# Editing a minibinder against a heavy-metal-associated domain

The binder covers an exposed β-strand and the neighbouring helix of a heavy-metal-associated domain-containing protein from Nocardiaceae. This surface offers backbone groups for strand pairing, small nonpolar patches and several glutamates.

Target sequence, possibly one domain of the protein: MFTSNYRVTGMTCGHCEASITEEVGELAEVESMVVSAASGTLTVVGTPALHESDVIAAVRQAGYSAVADPSSSHHS

Starting minibinder, 80 residues: QSRRARRRSMRRYRRRWLRGGRNEEIEVDFGENIIIIEAPGLGMIFERASSEMQAMVRRIVETEESAEAAFRALRRLLMR

In silico complex, binder last:
């Protein structure tokens, strides 16, 4: 499992967390995630088959924008 | 048709705390092999989870002393 972090912009309405969760959660490679509108962040735990571009596209499908946080590629 | 949304596997558990004159709450939706946790002001968590994990999540929400403490514990448990 790999953890990846994203900064999400445009989270200004009360439904943004639910919309992002719905779209990103449909990706089969996603095991878990936490999204916070208050901090503008999304953290995703997924299999090695998960591409960051798929997460970014899912966030865009929900109506928002995401960029990968380059400091997030720590493995353990 | 109005019952369709309620019948779509919505097993909802909600707990509220009163701290310093304000309400905090967590709502957990248990679906088929998934958990969705909503904590206003803190965030939302999704996890693909077994019934055993769902029981652990419920216990954390039932036993923690605040929504913030519960959310932190849930994040630690589920985000490994």
């Amino acid at each position: 499992m790999f953890t990846s972090n994203y900064r999400v912009t445009g989270m200004t309405c009360g439904h943004c967390e639910a919309s992002i969760t719905e779209e990103v959660g449909e990706l089969a490679e996603v095991e878990s995630m936490v999204v916070s509108a208050a901090s503008g962040t999304l953290t995703v735990v997924g299999t090695p088959a998960l591409h960051e571009s798929d997460v970014i596209a899912a966030v865009r499908q929900a109506g928002y924008s995401a960029v990968a946080d380059p400091s997030s590629s720590h493995h353990s | 048709q109005s019952r369709r949304a309620r019948r779509r596997s919505m097993r909802r558990y909600r707990r509220r705390w009163l701290r310093g004159g304000r309400n905090e709450e967590i709502e957990v939706d248990f679906g088929e092999n998934i958990i969705i946790i909503e904590a206003p002001g803190l965030g939302m968590i999704f996890e693909r989870a077994s019934s055993e994990m769902q029981a652990m999540v419920r216990r954390i929400v039932e036993t923690e002393e605040s929504a913030e403490a519960a959310f932190r514990a849930l994040r630690r448990l589920l985000m490994r």

All structures and effects on binding described here are computed rather than measured.

The binder's fourth strand pairs with target E31, M33 and V35, and its side chains reach the target helix between E17 and G25. The binder's third helix lies over the target sheet around V34. Each variant is built on the running best and compared with it.

## M79H

Binder M79, in the third helix, rests against target S32, M33, V34 and T43. Histidine here is predicted to be very harmful. It touches target T3 instead, and the binder shifts, suggesting that a polar ring cannot fill the space methionine occupies.

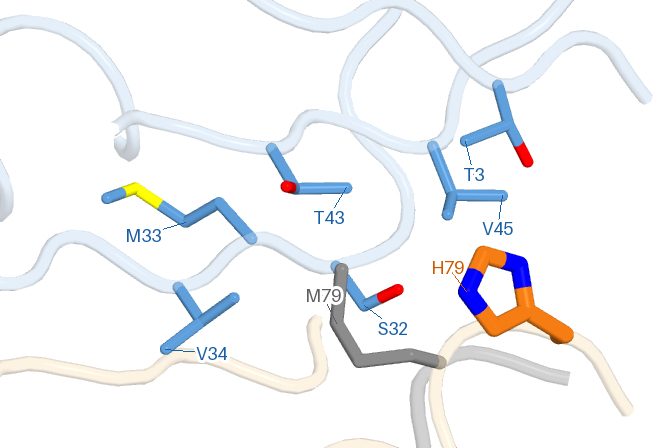
M79H with target T3, S32, M33, V34 and T43, showing the old side chain in gray, the new one in orange and target residues in blue. These views use one predicted model apiece and draw its polar contacts as dashes; some don't hold up in repeat predictions, and the text doesn't count them.

## L42M

Binder L42, in the fourth strand, makes a backbone hydrogen bond to target S36. The methionine variant is expected to be a much weaker binder. M42 touches S36 without that bond, and in the shifted pose binder M44 leaves the target helix. Leucine's branched shape may help position this end of the strand.

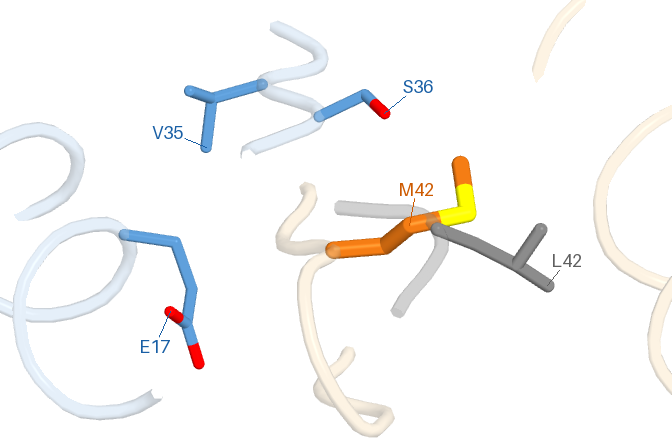
L42M near target E17, V35 and S36, with the old binder laid onto the new pose.

## E47V

Binder E47, also in the fourth strand, touches target S32 and lies close to target E31. Valine is predicted to be helpful, and this variant becomes the running best. V47 keeps the S32 contact, so the gain probably comes from removing repulsion between the glutamates.

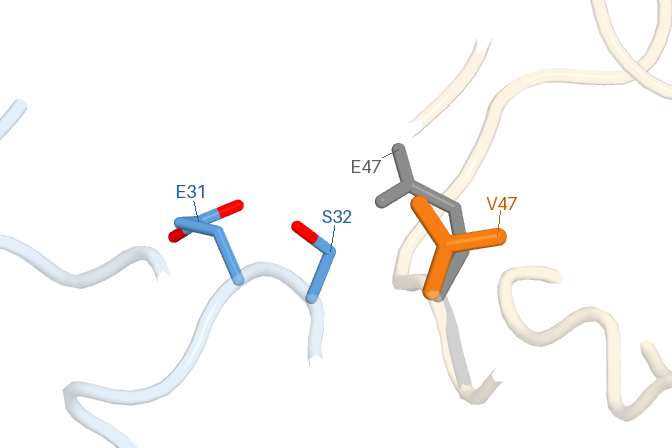
E47V beside target E31 and S32.

## F46M

Binder F46 lies against target T21, G25 and M33 and pairs with the M33 backbone. The edit is predicted to be harmless, but is not kept. Methionine makes the same contacts, so an aromatic ring appears unnecessary.

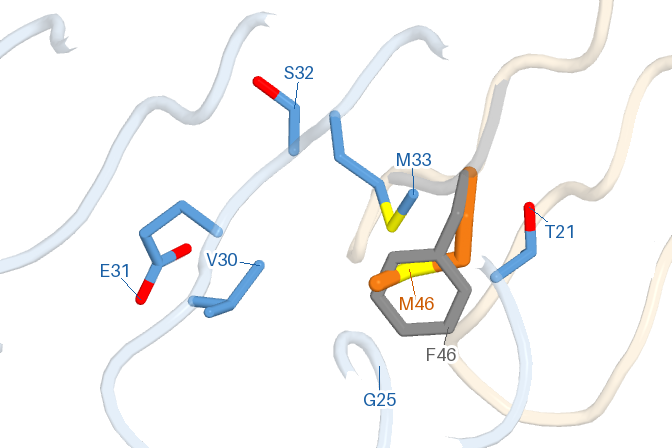
F46M among target T21, G25, V30 and M33.

## I45V + F46Y + F71W

Binder I45 and, from the third helix, F71 both touch target V34, while binder F46 meets target T21, G25 and M33. Together the edits are predicted to be harmful. All these contacts persist, so they neither explain the loss nor single out an edit.

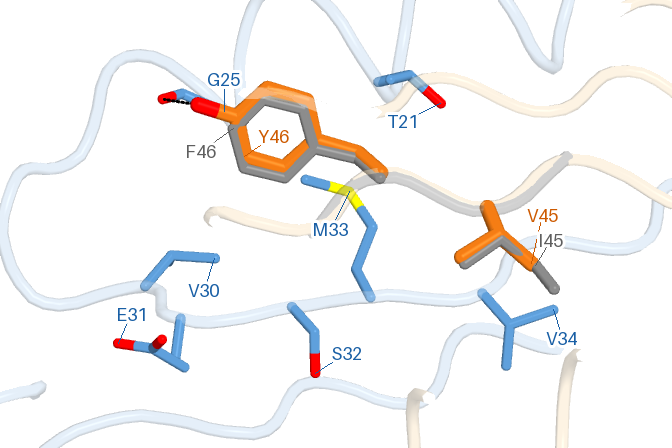
F46Y and I45V with target T21, G25, M33 and V34.

## M44L

Binder M44 covers target E17, A18 and T21 and pairs with the backbone of target V35. With leucine, predicted binding is about the same, and methionine stays. L44 preserves these interactions, plausibly because it is similarly sized and nonpolar.

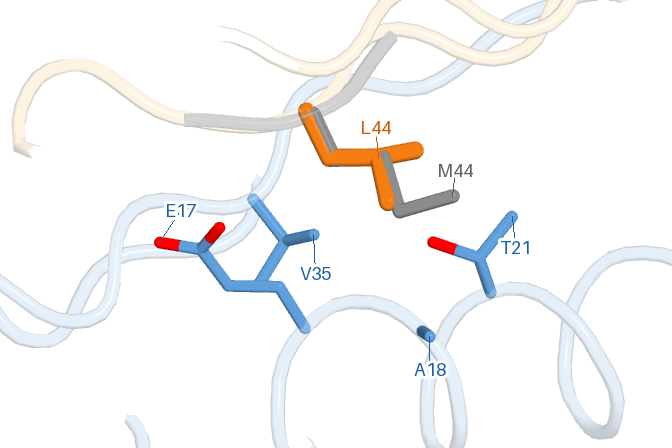
M44L facing target E17, A18, T21 and V35.

## R3L

Binder R3, in the first helix, touches target E22 and forms a salt bridge with target E26. The leucine variant is expected to be a stronger binder and becomes the running best. L3 lies against target E22 and G25, with a backbone hydrogen bond to E26.

Binder R4 now touches target E22, and binder R7 forms a salt bridge with it, while binder F46 trades target T21 for V30. Leucine may let the helices settle together more closely, outweighing the lost charge pair.

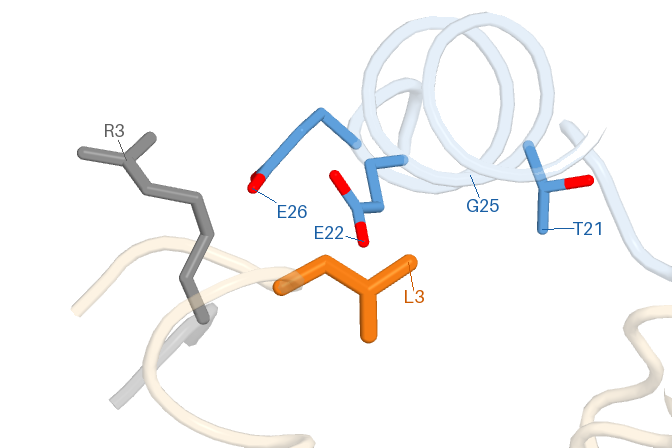
R3L alongside target T21, E22, G25 and E26.

## M44I

Binder M44 still reaches target E17, A18 and T21. Isoleucine is predicted to be harmless and is not carried forward. It retains those contacts and the pairing with target V35, suggesting room for a side chain branched near the backbone.

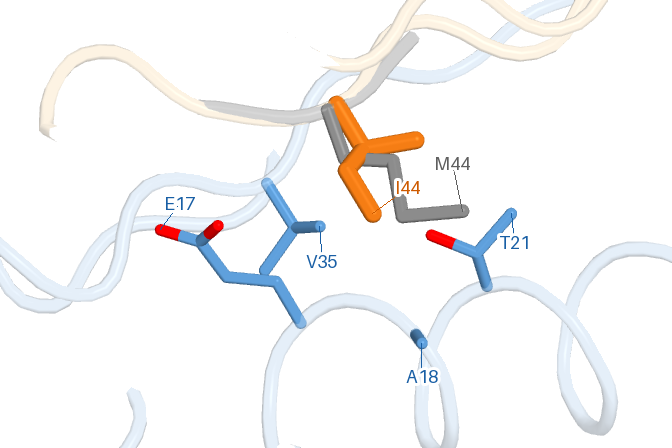
M44I with target E17, A18, T21 and V35.

## D29L

Binder D29, in the second strand, has no consistent contact with the target. The predicted effect of leucine is neutral, leaving the running best unchanged. L29 also stays off the interface, although binder L3 and F46 add contacts with target E26 and T21, respectively.

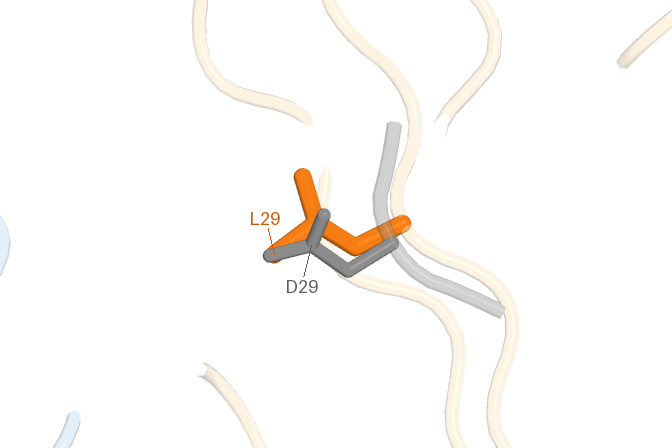
D29L, with no target residue near enough to draw.

## N23L + D29L + V47A

Binder N23 and D29, both in the second strand, make no lasting target contact, while binder V47 touches target S32. The combination is predicted to be helpful, and all three edits enter the running best.

A47 still meets S32, and neither leucine engages the target. Binder L3 gains packing against target E26. Binder R48 settles against target E31 but loses hydrogen bonds to the target backbone at G25 and L27. These changes offer no clear explanation. D29L alone makes little difference, and the other edits are not isolated, so the credit belongs to the set.

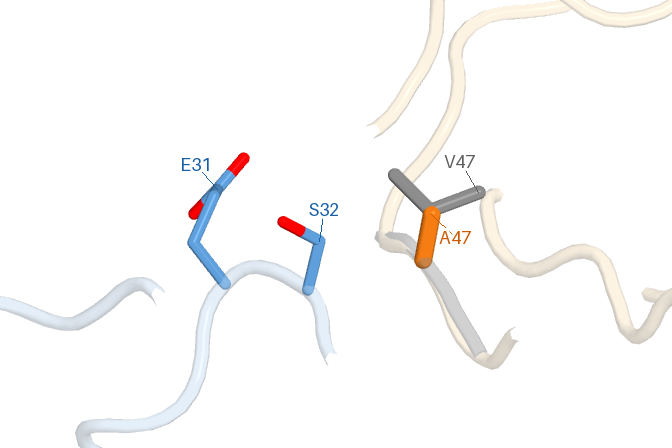
V47A next to target E31 and S32.

## G43R

Binder G43, in the fourth strand, only grazes target E17, V35 and S36. Arginine is expected to give a far weaker binder. It reaches target E17, A18 and T21 and pairs with the V35 backbone, but the binder moves and its L3 loses target G25 and E26. The long side chain probably competes for the patch that binder M44 covers.

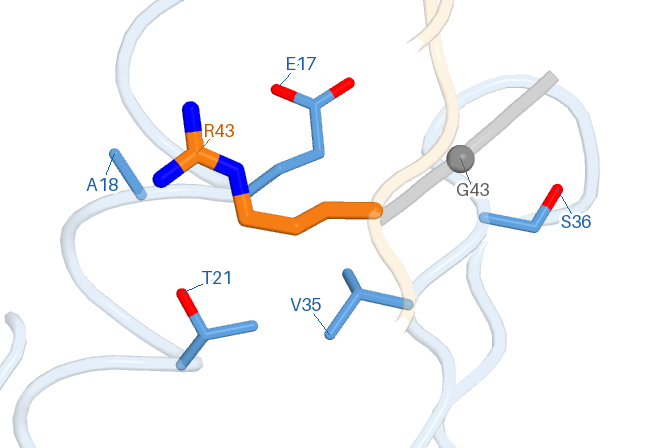
G43R with target E17, A18, T21, V35 and S36.

## R48F

Binder R48 hydrogen-bonds to the backbone of target V30, and both touches and pairs with target E31. Phenylalanine is predicted to be harmless, though arginine is retained. F48 keeps both E31 interactions without the V30 bond, which therefore seems dispensable.

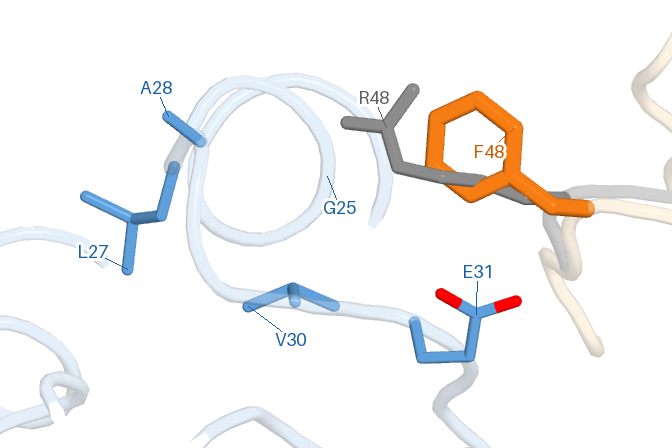
R48F near target G25, L27, A28, V30 and E31.

## R75M

Binder R75, in the third helix, leans on target V34. Methionine leaves predicted binding essentially unchanged and is not adopted. It only brushes V34, hinting that this contact contributes little.

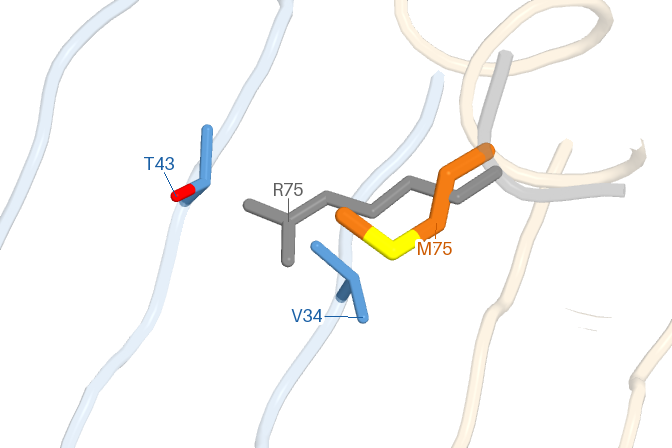
R75M beside target V34 and T43.

## R4H

Binder R4, in the first helix, rests against target E22. The histidine variant is expected to bind about equally well, so the running best stands. H4 keeps the contact and adds a hydrogen bond to E22, perhaps offsetting the loss of arginine's charge.

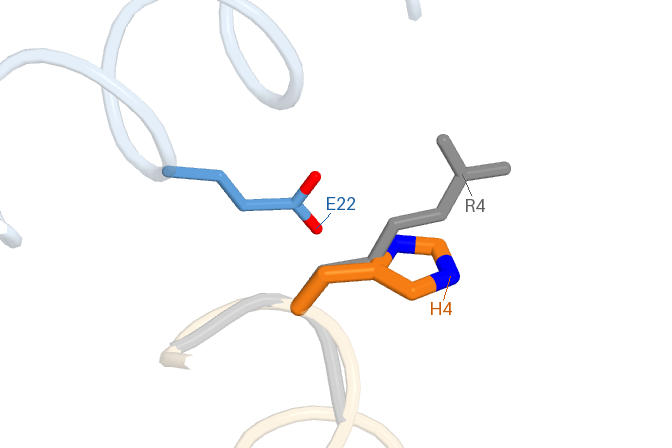
R4H with target E22.

## R75L

This edit replaces binder R75, which touches target V34, with a branched nonpolar residue. It is predicted to be harmless and is not kept. Leucine maintains the contact, presumably standing in for arginine's hydrocarbon stem.

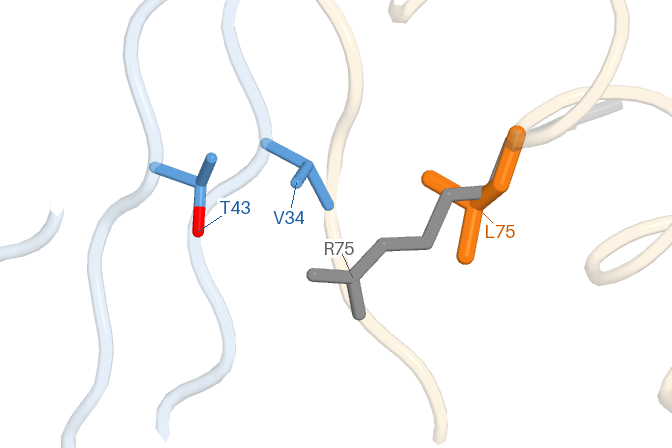
R75L near target V34 and T43.

## M44E

Binder M44 spans target E17, A18 and T21 while pairing with target V35. Glutamate is predicted to be severely harmful. The complex cannot be modelled reliably, so its contacts are unknown. A likely cause is the placement of a partly buried negative charge beside target E17.

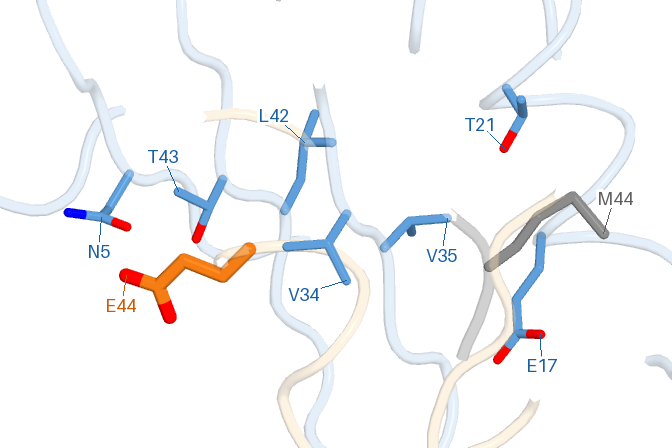
M44E laid onto the earlier design's pose, with target residues including E17, T21, V34 and V35.

## R75W

Here binder R75, lying against target V34, becomes a bulky aromatic residue. No real change in binding is predicted, and arginine stays. Tryptophan also touches V34, suggesting a roomy position with little chemical preference.

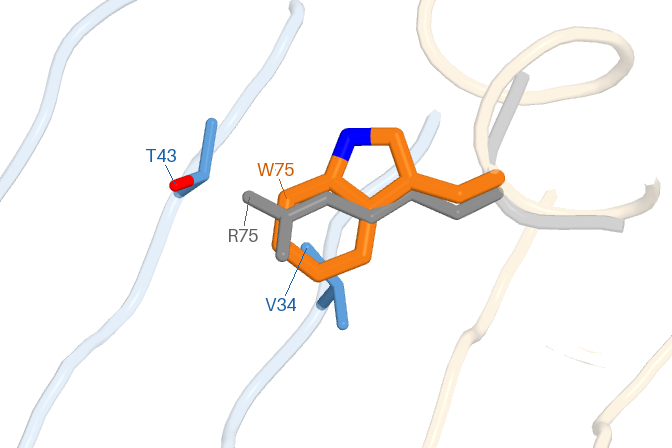
R75W with target V34 and T43.

## M44S + F71W + R80I

Binder M44 covers target E17, A18 and T21, binder F71 meets target V34, and the binder's terminal R80 skims target V45 and S76. The set is predicted to be harmless and is not carried forward.

S44 keeps the E17 contact and the pairing with target V35, and hydrogen-bonds to T21. W71 touches V34, and I80 lies against V34 and V45. Meanwhile binder R75 loses target V34, and binder L78 and M79 lose target S32. Gains and losses may cancel, so the effect of serine alone is unknown.

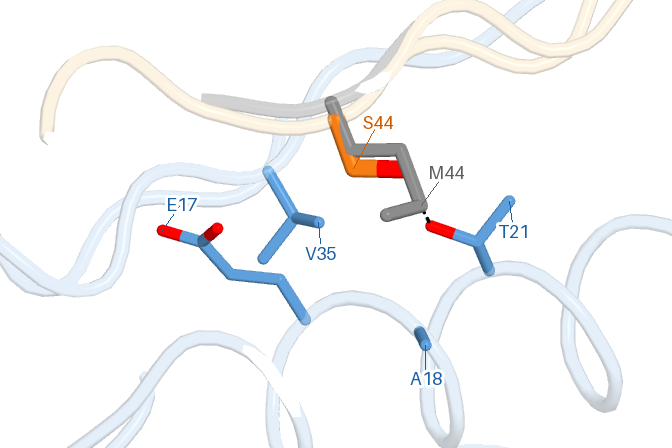
M44S facing target E17, A18, T21 and V35.

## I35V + M44L + F46Y

Binder I35, in the third strand, has no regular target contact. Binder M44 touches target E17, A18 and T21, and binder F46 touches target G25, V30 and M33. This variant is expected to be a comparable binder, and the running best is unchanged.

The new valine stays off the interface, L44 preserves methionine's contacts, and Y46 adds target T21. F46Y and F71W each appear in a harmless combination, which casts suspicion on I45V in the earlier harmful set, although the backgrounds differ and I45V is never tested alone.

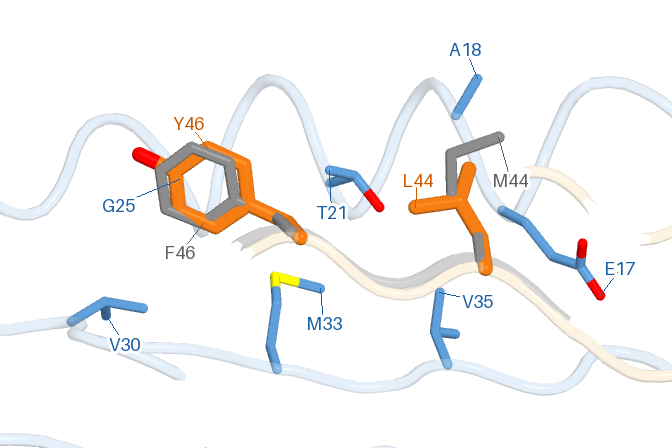
F46Y and M44L with target E17, A18, T21, G25, V30, M33 and V35.

## R3L + N23L + D29L + E47A

The overall best design carries these edits, with position 47 reaching alanine by way of valine. It is expected to be a much stronger binder than the start, and its interface is modelled with confidence.

Final sequence: QSLRARRRSMRRYRRRWLRGGRLEEIEVLFGENIIIIEAPGLGMIFARASSEMQAMVRRIVETEESAEAAFRALRRLLMR

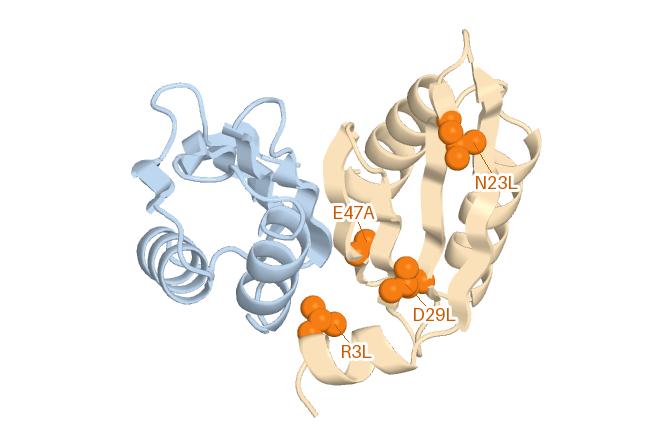
The whole final complex, with the target pale blue, the binder pale orange and side chains that differ from the start as orange spheres.

## What this target wants from a binder

The predictions favor a strand whose positions 44, 46 and 48 pair with the backbones of target V35, M33 and E31. Binder position 44 suits methionine, leucine or isoleucine against the target helix, and 46 suits a large hydrophobic residue such as phenylalanine or methionine. Position 47 does well with small, uncharged valine or alanine, while 48 accepts arginine or phenylalanine.

On either side of that strand, the models favor binder L3 against the target helix, with binder R7 near target E22, and binder M79 on the target sheet. Binder I45 and F71 cover target V34, and nearby binder position 75 tolerates varied side chains.

The predictions argue against negative charge at binder positions 44 and 47, next to the target's glutamates. They also favor keeping binder L42, G43 and M79, where each replacement tried shifts the pose and sharply weakens predicted binding.